# Changing a minibinder against a DUF427 domain-containing protein

The target is a DUF427 domain-containing protein from Rhodospirillales.

Target sequence: MPTAIWKKAILAESKIIAHVEGNAYFPLKTVNSKFVRANPSLHKTFCHWKGFASYFDVIVGKDINIGAAWEYKKPYKEAYIIKNHIAFWNGVEIIDAPSGRGLVEGTPSEKFCKSGWESLCWLIRHSENDTLDHNDLLEHTGLTKDQFDEAWNIPDVARYAKRYRWRIQSRTPLLLKRCKGKPINPR

Starting binder: SAALDAFIDAIMEFMDPDDVYEMSADEFVSKLKSHLSSAGFTESAPMSVRRVGGDSLASLIYTLRLQDEDGNRFRVEMGFDSDDKSVRIRVSQQ

Folding the sequences together gives this model.
């Protein structure tokens, strides 16, 4: 069962979590409020497609991990899956989840719609390729050309691709190329 | 705080996902400042810009200082990297 641990304290534990961008998001109701406290004096940080993150401190006895958890209280529509959920970083250990993938079965939306947009976003996030052309995008997503063209016309796709260091090298024919440098790791 | 929540809501209205990545940093900041002014948040001090990092990894940091009609003060930091069009935004109440 997915469990968040710091200094041997269980911060949250849930069979059902949301996976977003390699982070395990626990339902807020599963959080042990003894160890996790909102810190409104910390900066709020912006994610282009999730909204503003609010931060929590993790406190175990004398030990304080400042800003070690975050929540999107008013997420944009595309991130509603993480509404009322909390994620952890900065030395908080997540156990019983695949390392580097952060996902376990039983996401709140196991029926998560296989929309063209969601399939395309998944490919953009997880592809190991340095380039993606139109045919690559169709083959990897299983979308028809019309479904792809509909999904690509959604402004969020271009923004989402940019977040994972993809740029549009050409529009006709469509070619994405991975930028040099590290991917932006969203919180 | 209710004041900070209202300020964040105003920023999120501006950040509705269309086309912010197709403009310059100066244009983005100018449009955001104009939007916030229309929402009742006016500059309380001059905007500052600083460059951080080396030649190939330079970032521009814009800092806005704003206030609402009640005198609540807010700080917005916007980071623009030289190698992409993404913006990092940090917001706090002073």
């Amino acid at each position: 069962m997915p469990t968040a641990i710091w200094k041997k304290a269980i911060l949250a534990e849930s069979k059902i979590i949301a996976h977003v961008e390699g982070n395990a998001y626990f339902p807020l109701k599963t959080v042990n409020s003894k160890f996790v406290r909102a810190n409104p004096s910390l900066h709020k940080t912006f994610c282009h497609w999730k909204g503003f993150a609010s931060y929590f401190d993790v406190i175990v006895g004398k030990d304080i991990n400042i800003g070690a958890a975050w929540e999107y209280k008013k997420p944009y529509k595309e991130a509603y899956i993480i509404k009322n959920h909390i994620a952890f970083w900065n030395g908080v250990e997540i156990i019983d989840a695949p390392s580097g993938r952060g996902l376990v079965e039983g996401t709140p939306s196991e029926k998560f719609c296989k929309s063209g947009w969601e399939s395309l976003c998944w490919l953009i996030r997880h592809s190991e390729n340095d380039t993606l052309d139109h045919n690559d995008l169709l083959e990897h997503t299983g979308l028809t050309k019309d479904q792809f063209d509909e999904a690509w016309n959604i402004p969020d796709v271009a923004r989402y691709a940019k977040r994972y260091r993809w740029r549009i090298q050409s529009r006709t024919p469509l070619l994405l190329k991975r930028c040099k440098g590290k991917p932006i790791n969203p919180r | 705080s209710a004041a900070l929540d209202a300020f964040i809501d105003a920023i999120m209205e501006f950040m509705d996902p269309d086309d912010v990545y197709e403009m310059s940093a100066d244009e983005f900041v100018s449009k955001l400042k104009s939007h916030l002014s229309s929402a009742g948040f006016t500059e309380s001090a001059p905007m500052s810009v600083r460059r951080v990092g080396g030649d190939s990894l330079a970032s521009l940091i814009y800092t806005l200082r704003l206030q609402d009609e009640d005198g609540n003060r807010f700080r917005v930091e916007m980071g623009f990297d030289s190698d992409d069009k993404s913006v990092r935004i940090r917001v706090s109440q002073q």

All structures and binding outcomes here are predictions, with no measurements behind them.

## M12Q

M12Q, in the binder's first helix, is predicted to improve binding. Methionine lies against target F52 and Y76, with a backbone hydrogen bond to Y76. In a shifted pose, glutamine keeps these contacts, reaches target G51 and hydrogen-bonds to the backbone of F52 and K74, which probably explains the gain. This mutant becomes the parent.

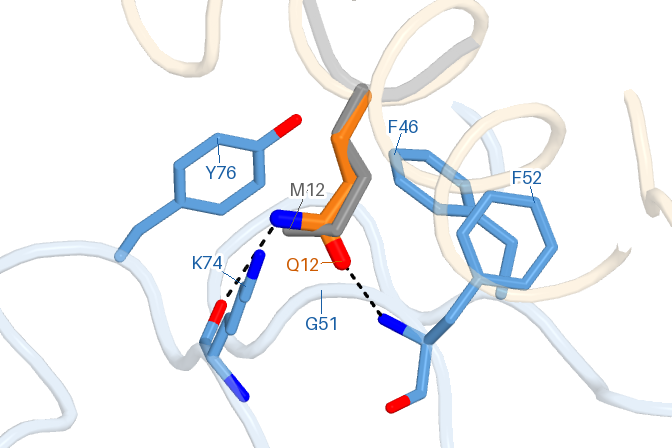
M12Q near target F52, K74 and Y76, with the old side chain gray, the new one orange and target residues blue. Each close-up shows one of several predicted models, with close polar atoms joined by dashes; the description keeps to bonds found in a majority of the models.

## Q12S

Q12S makes the design far less likely to bind, by the model. No reliable complex emerges, but serine is presumably too short to replace glutamine's packing and hydrogen bonds. Q12 stays.

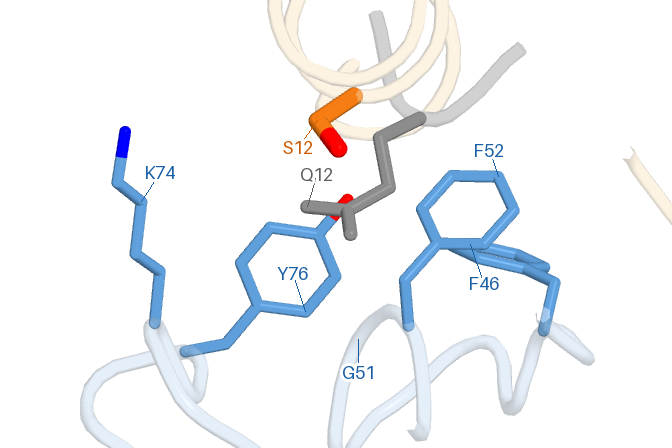
Q12S with target F52, K74 and Y76.

## L4K+D9H

L4K+D9H is predicted to impair binding severely and is dropped. In the parent's first helix, L4 touches target K44 and D9 forms a salt bridge with target K74. The mutant cannot be placed with confidence. Adding a positive charge and removing a negative one near these lysines could each be responsible.

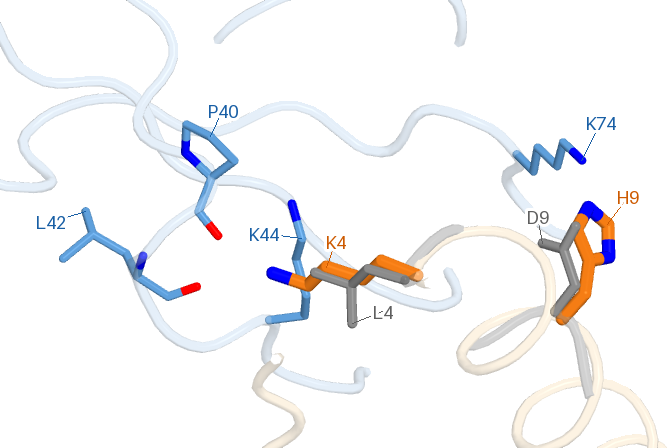
L4K+D9H overlaid on the parent's pose, near target K44 and K74.

## R90Y

With R90Y, in the binder's fourth strand, predicted binding is impaired. Arginine lies against target H43 and hydrogen-bonds to it, whereas tyrosine contacts target T45 in a shifted pose. That seems a poor exchange, and R90 stays.

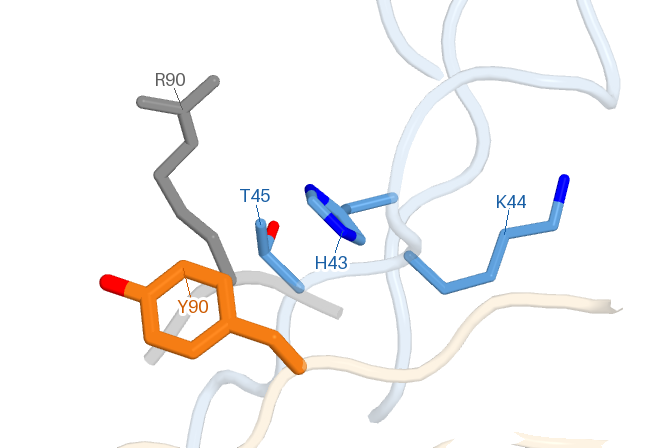
R90Y beside target H43, K44 and T45.

## L57E+V87A

L57E+V87A is more likely to bind, by the model, and becomes the parent. Loop position 57 has no lasting target contact before or after. On the fourth strand, V87 touches target P186, while A87 makes a main-chain hydrogen bond with target R187. The smaller side chain may let the backbones approach, though neither change is tested alone.

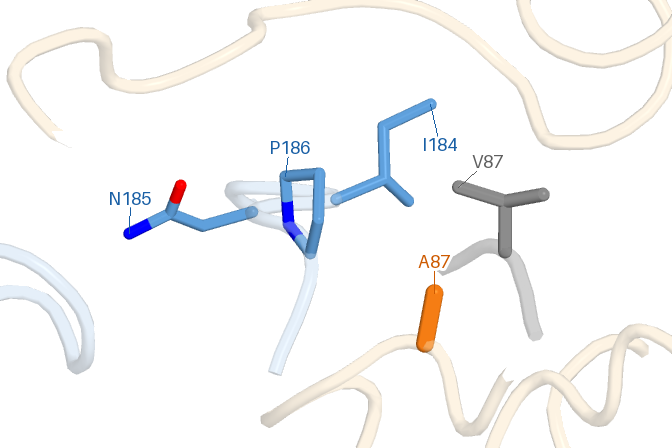
V87A with target I184, N185 and P186.

## D16Q+E22D+V52L

D16Q+E22D+V52L is predicted to improve binding and is carried forward. In the first helix, D16 only grazes target N185, while Q16 rests on target Y76 and makes a backbone hydrogen bond to target R159. In the second helix, D22 gains a salt bridge to target K162 that E22 lacks. Binder Y21 also settles against target H48 and K162, while position 52 stays off the interface. The credit cannot be divided among the changes.

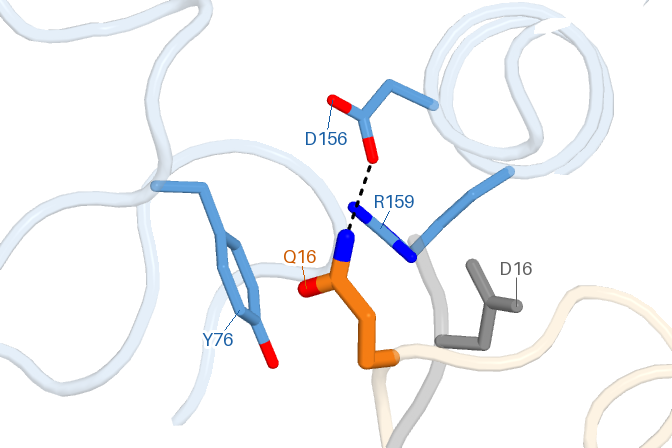
D16Q with target Y76, D156 and R159.

## D22V

D22V leaves the design much less likely to bind, by the model, so D22 stays. Valine cannot form the salt bridge to target K162. The pose moves, separating binder Q16, Y21 and D84 from target R159, K162 and R165, respectively, which suggests the aspartate helps hold this arrangement.

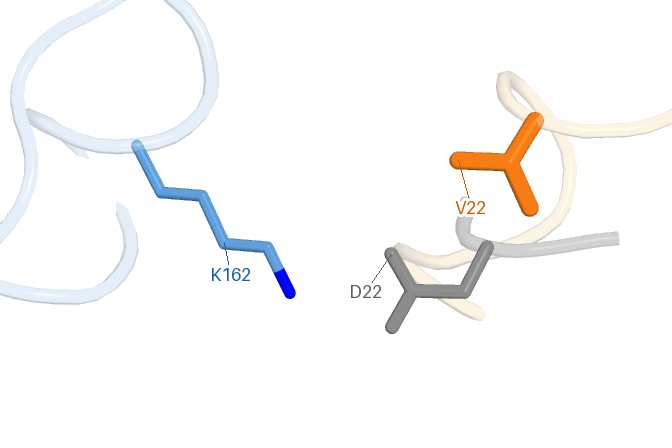
D22V beside target K162.

## S92T

Predicted binding is about the same with S92T, which is not kept. On the fourth strand, serine sits against target H43, while threonine only brushes target S41 and H43. The extra methyl seems tolerated, although the pose shifts.

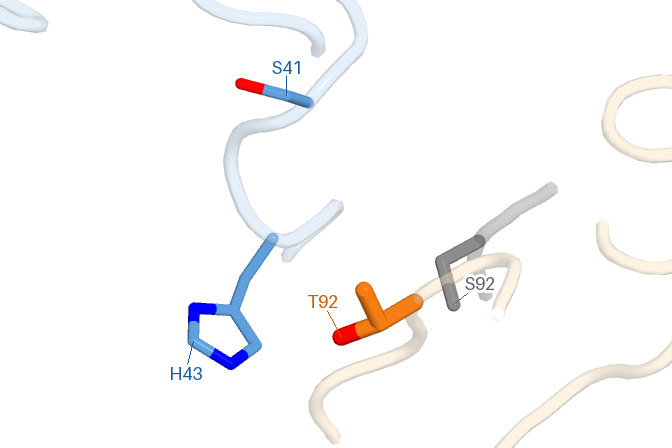
S92T with target S41 and H43.

## D22T

D22T is predicted to impair binding, and the parent stands. Like valine, threonine loses the salt bridge to target K162, and binder Q16 and Y21 again lose contacts. The penalty is milder, but a hydroxyl apparently cannot replace the charge.

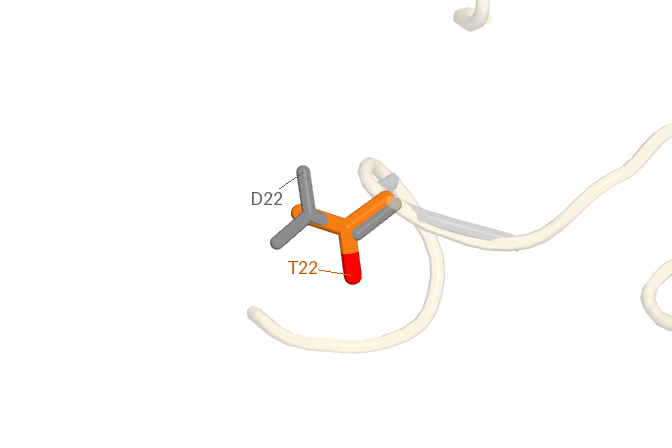
D22T, with no target residue near enough to draw.

## I8L+D18W+D84N

I8L+D18W+D84N is about as likely to bind as the parent, by the model, and is set aside. In the first helix, L8 keeps isoleucine's contact with target F52 and adds target K44. In the second, W18 trades a salt bridge with target K162 for packing against target R159. Loop residue N84 loses the salt bridge to target R165. New packing may offset the lost charge pairs.

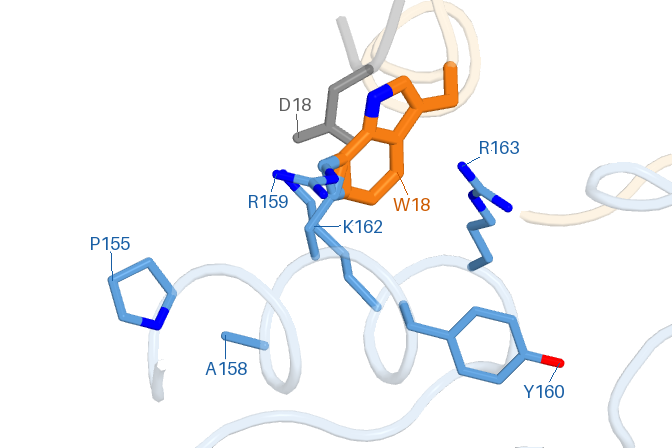
D18W near target R159, K162 and R163.

## Q16M

Q16M makes little difference to predicted binding, so Q16 stays. Methionine still lies on target Y76 but lacks the backbone hydrogen bond to target R159, suggesting that bond is dispensable.

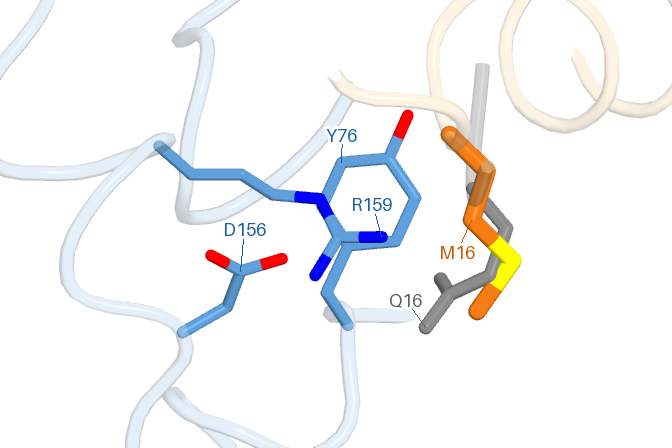
Q16M with target Y76, D156 and R159.

## Q16L

Q16L also leaves predicted binding roughly level and is not adopted. Leucine likewise keeps target Y76 and loses target R159, while binder Y21 gains a hydrogen bond to target H48. Covering the tyrosine seems to be the job here, and glutamine, methionine and leucine all manage it.

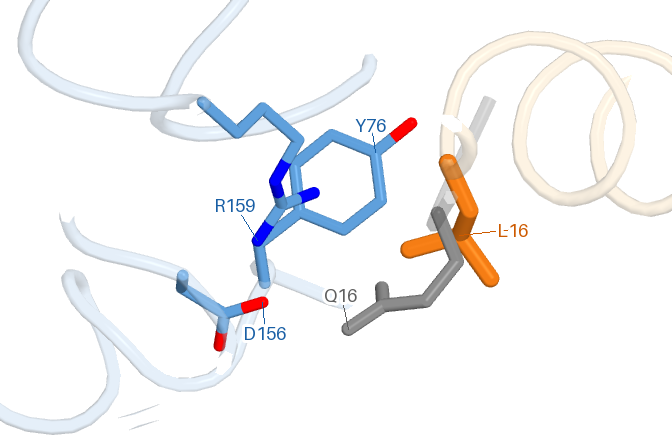
Q16L with target Y76, D156 and R159.

## S86I

The loop mutant S86I is more likely to bind, by the model, and becomes the parent. Serine only skims target H48, K162 and I184, whereas isoleucine nestles against I184, a hydrophobic pairing that plausibly supplies the gain. As the pose shifts, binder Q16 loses its bond to target R159, and binder Y21 and D22 let go of K162. The D22 salt bridge therefore seems to matter only in some poses.

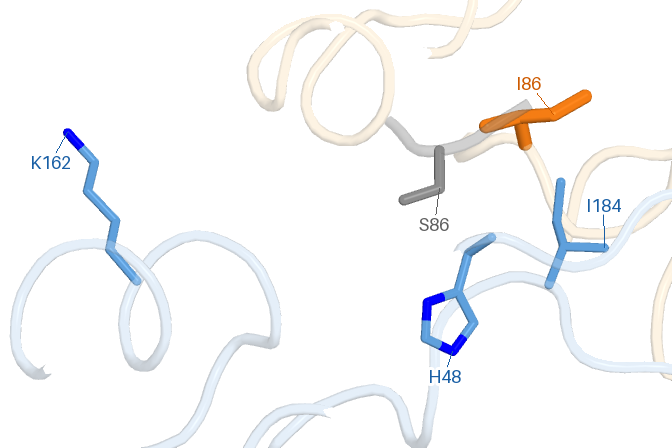
S86I with target H48, K162 and I184.

## K85W+R88M+V91D

K85W+R88M+V91D is predicted to impair binding greatly and is discarded. Binder positions 85 and 88 have little or no target contact either way. V91, however, pairs its backbone with target K44 and touches target F52. D91 does neither, and binder I89 loses its packing against target F46. A charge in this hydrophobic stretch of strand is the likeliest cause, though it is not tested alone.

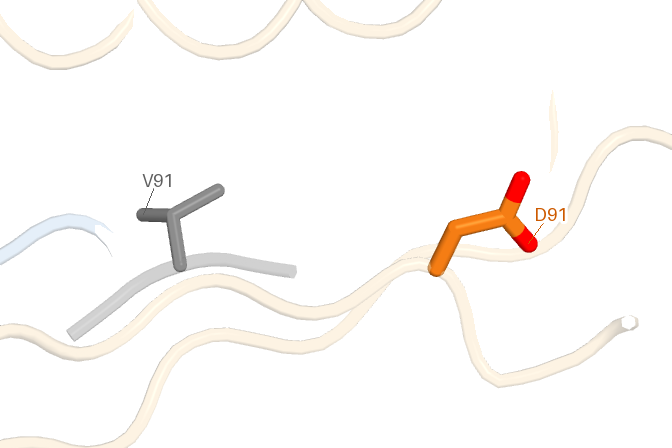
V91D, with no target residue near enough to draw.

## D18E

With D18E, predicted binding hardly moves, and D18 stays. In the current parent, this aspartate forms a salt bridge with target R159, while the longer glutamate only grazes target K162. That particular bridge appears to be optional.

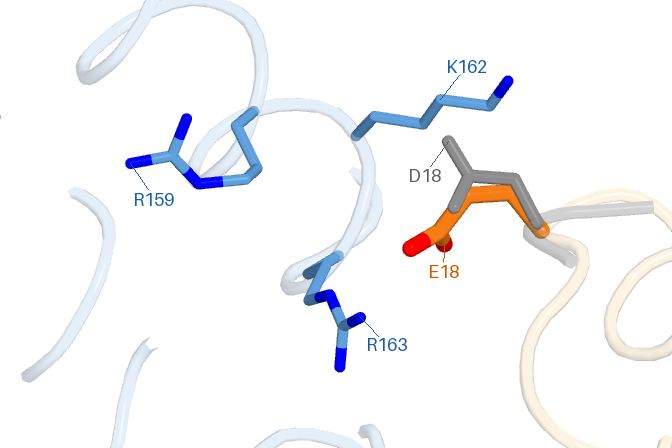
D18E near target R159, K162 and R163.

## Q12M+R88M

Q12M+R88M is about level with the parent in predicted binding and is not kept. M12 retains the packing against target G51, F52 and Y76 but loses glutamine's side-chain hydrogen bonds. Position 88 skims target I184 either way. Given the earlier gain from M12Q, the tie is surprising. New contacts from binder E77, R90 and V91 to target H43, T45 and K44, respectively, may compensate.

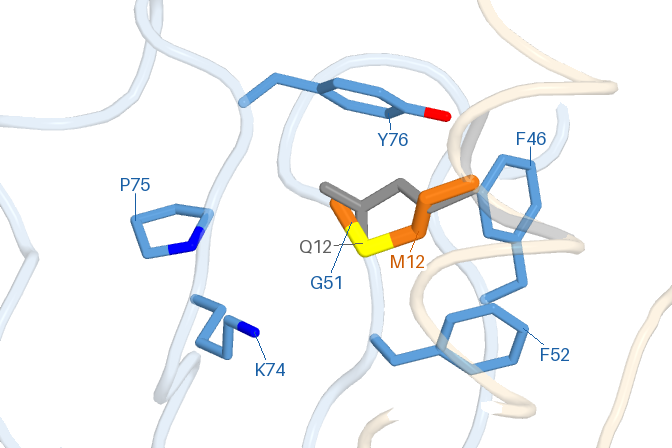
Q12M with target G51, F52, K74 and Y76.

## Q12K

Q12K is far less likely to bind, by the model, so Q12 stays. There is no trustworthy pose to inspect. Lysine has the length to fill glutamine's place, but would probably bury a positive charge close to target K74.

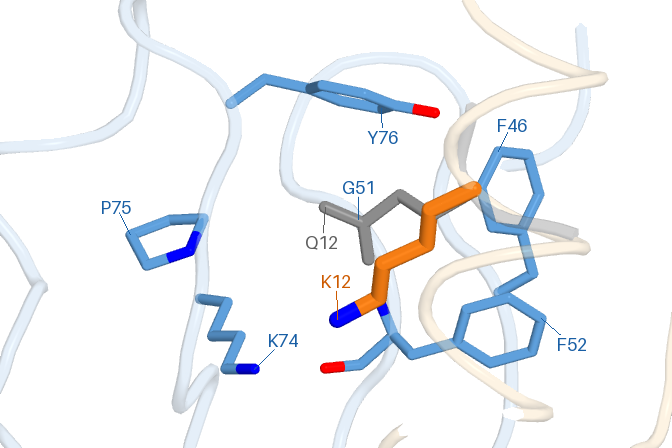
Q12K overlaid on the parent's pose, near target F52, K74 and Y76.

## Q12P+A87K

Q12P+A87K is predicted to impair binding sharply and is dropped, yielding no dependable complex. Proline removes glutamine's hydrogen-bonding amide and probably distorts the first helix. Lysine adds bulk and charge where A87 lightly touches target I184. Either change could contribute.

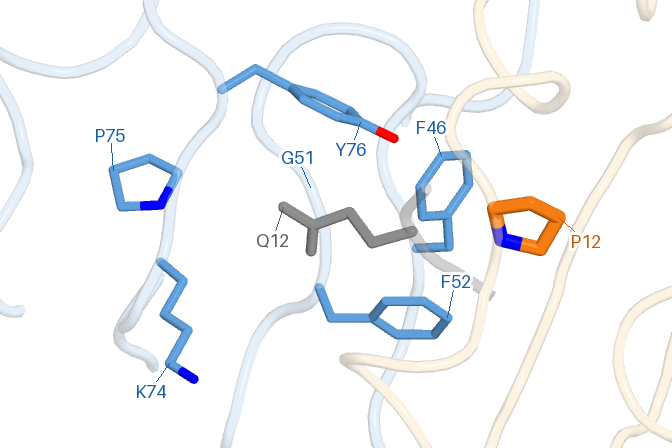
Q12P overlaid on the parent's pose, near target F52, K74 and Y76.

## The resulting design and what this target wants

The best design carries M12Q+D16Q+E22D+V52L+L57E+S86I+V87A. By the model, it is far more likely to bind than the starting binder, and its interface is confidently predicted.

Final binder: SAALDAFIDAIQEFMQPDDVYDMSADEFVSKLKSHLSSAGFTESAPMSVRRLGGDSEASLIYTLRLQDEDGNRFRVEMGFDSDDKIARIRVSQQ

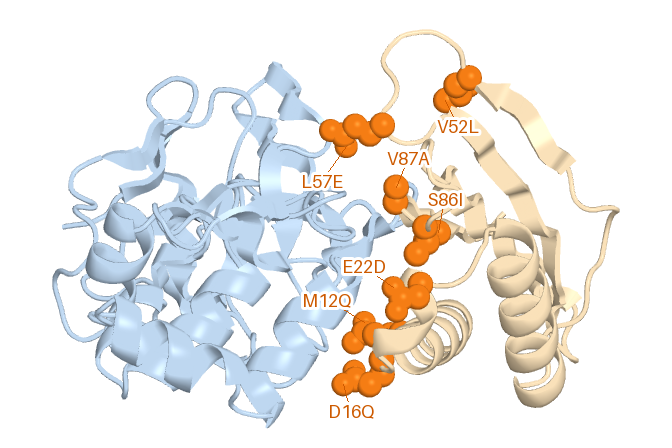
The whole final complex, with the target pale blue, the binder pale orange and changed side chains as orange spheres.

The predictions favor a helix and a strand that together cover target F46 and F52 with hydrophobic side chains, here binder I8, I11, M15, I89 and V91. I89 and V91 also pair their backbones with target F46 and K44. Binder position 12 does best with a long, neutral side chain against target F52 and Y76, and glutamine adds hydrogen bonds to the target's backbone.

Around that core, the predictions favor isoleucine at binder position 86 against target I184, arginine over tyrosine at 90 beside target H43, and a side chain at 16 that can cover target Y76. Acidic residues appear to suit the target's basic rim: binder D9 pairs with K74, and the more replaceable D18 with R159. Aspartate also beats valine and threonine at binder position 22, although its salt bridge is absent from the final pose.

The changes to avoid, by these predictions, are above all serine or lysine at 12. Proline at 12, aspartate at 91 and L4K+D9H also look risky, though that evidence comes only from combined changes.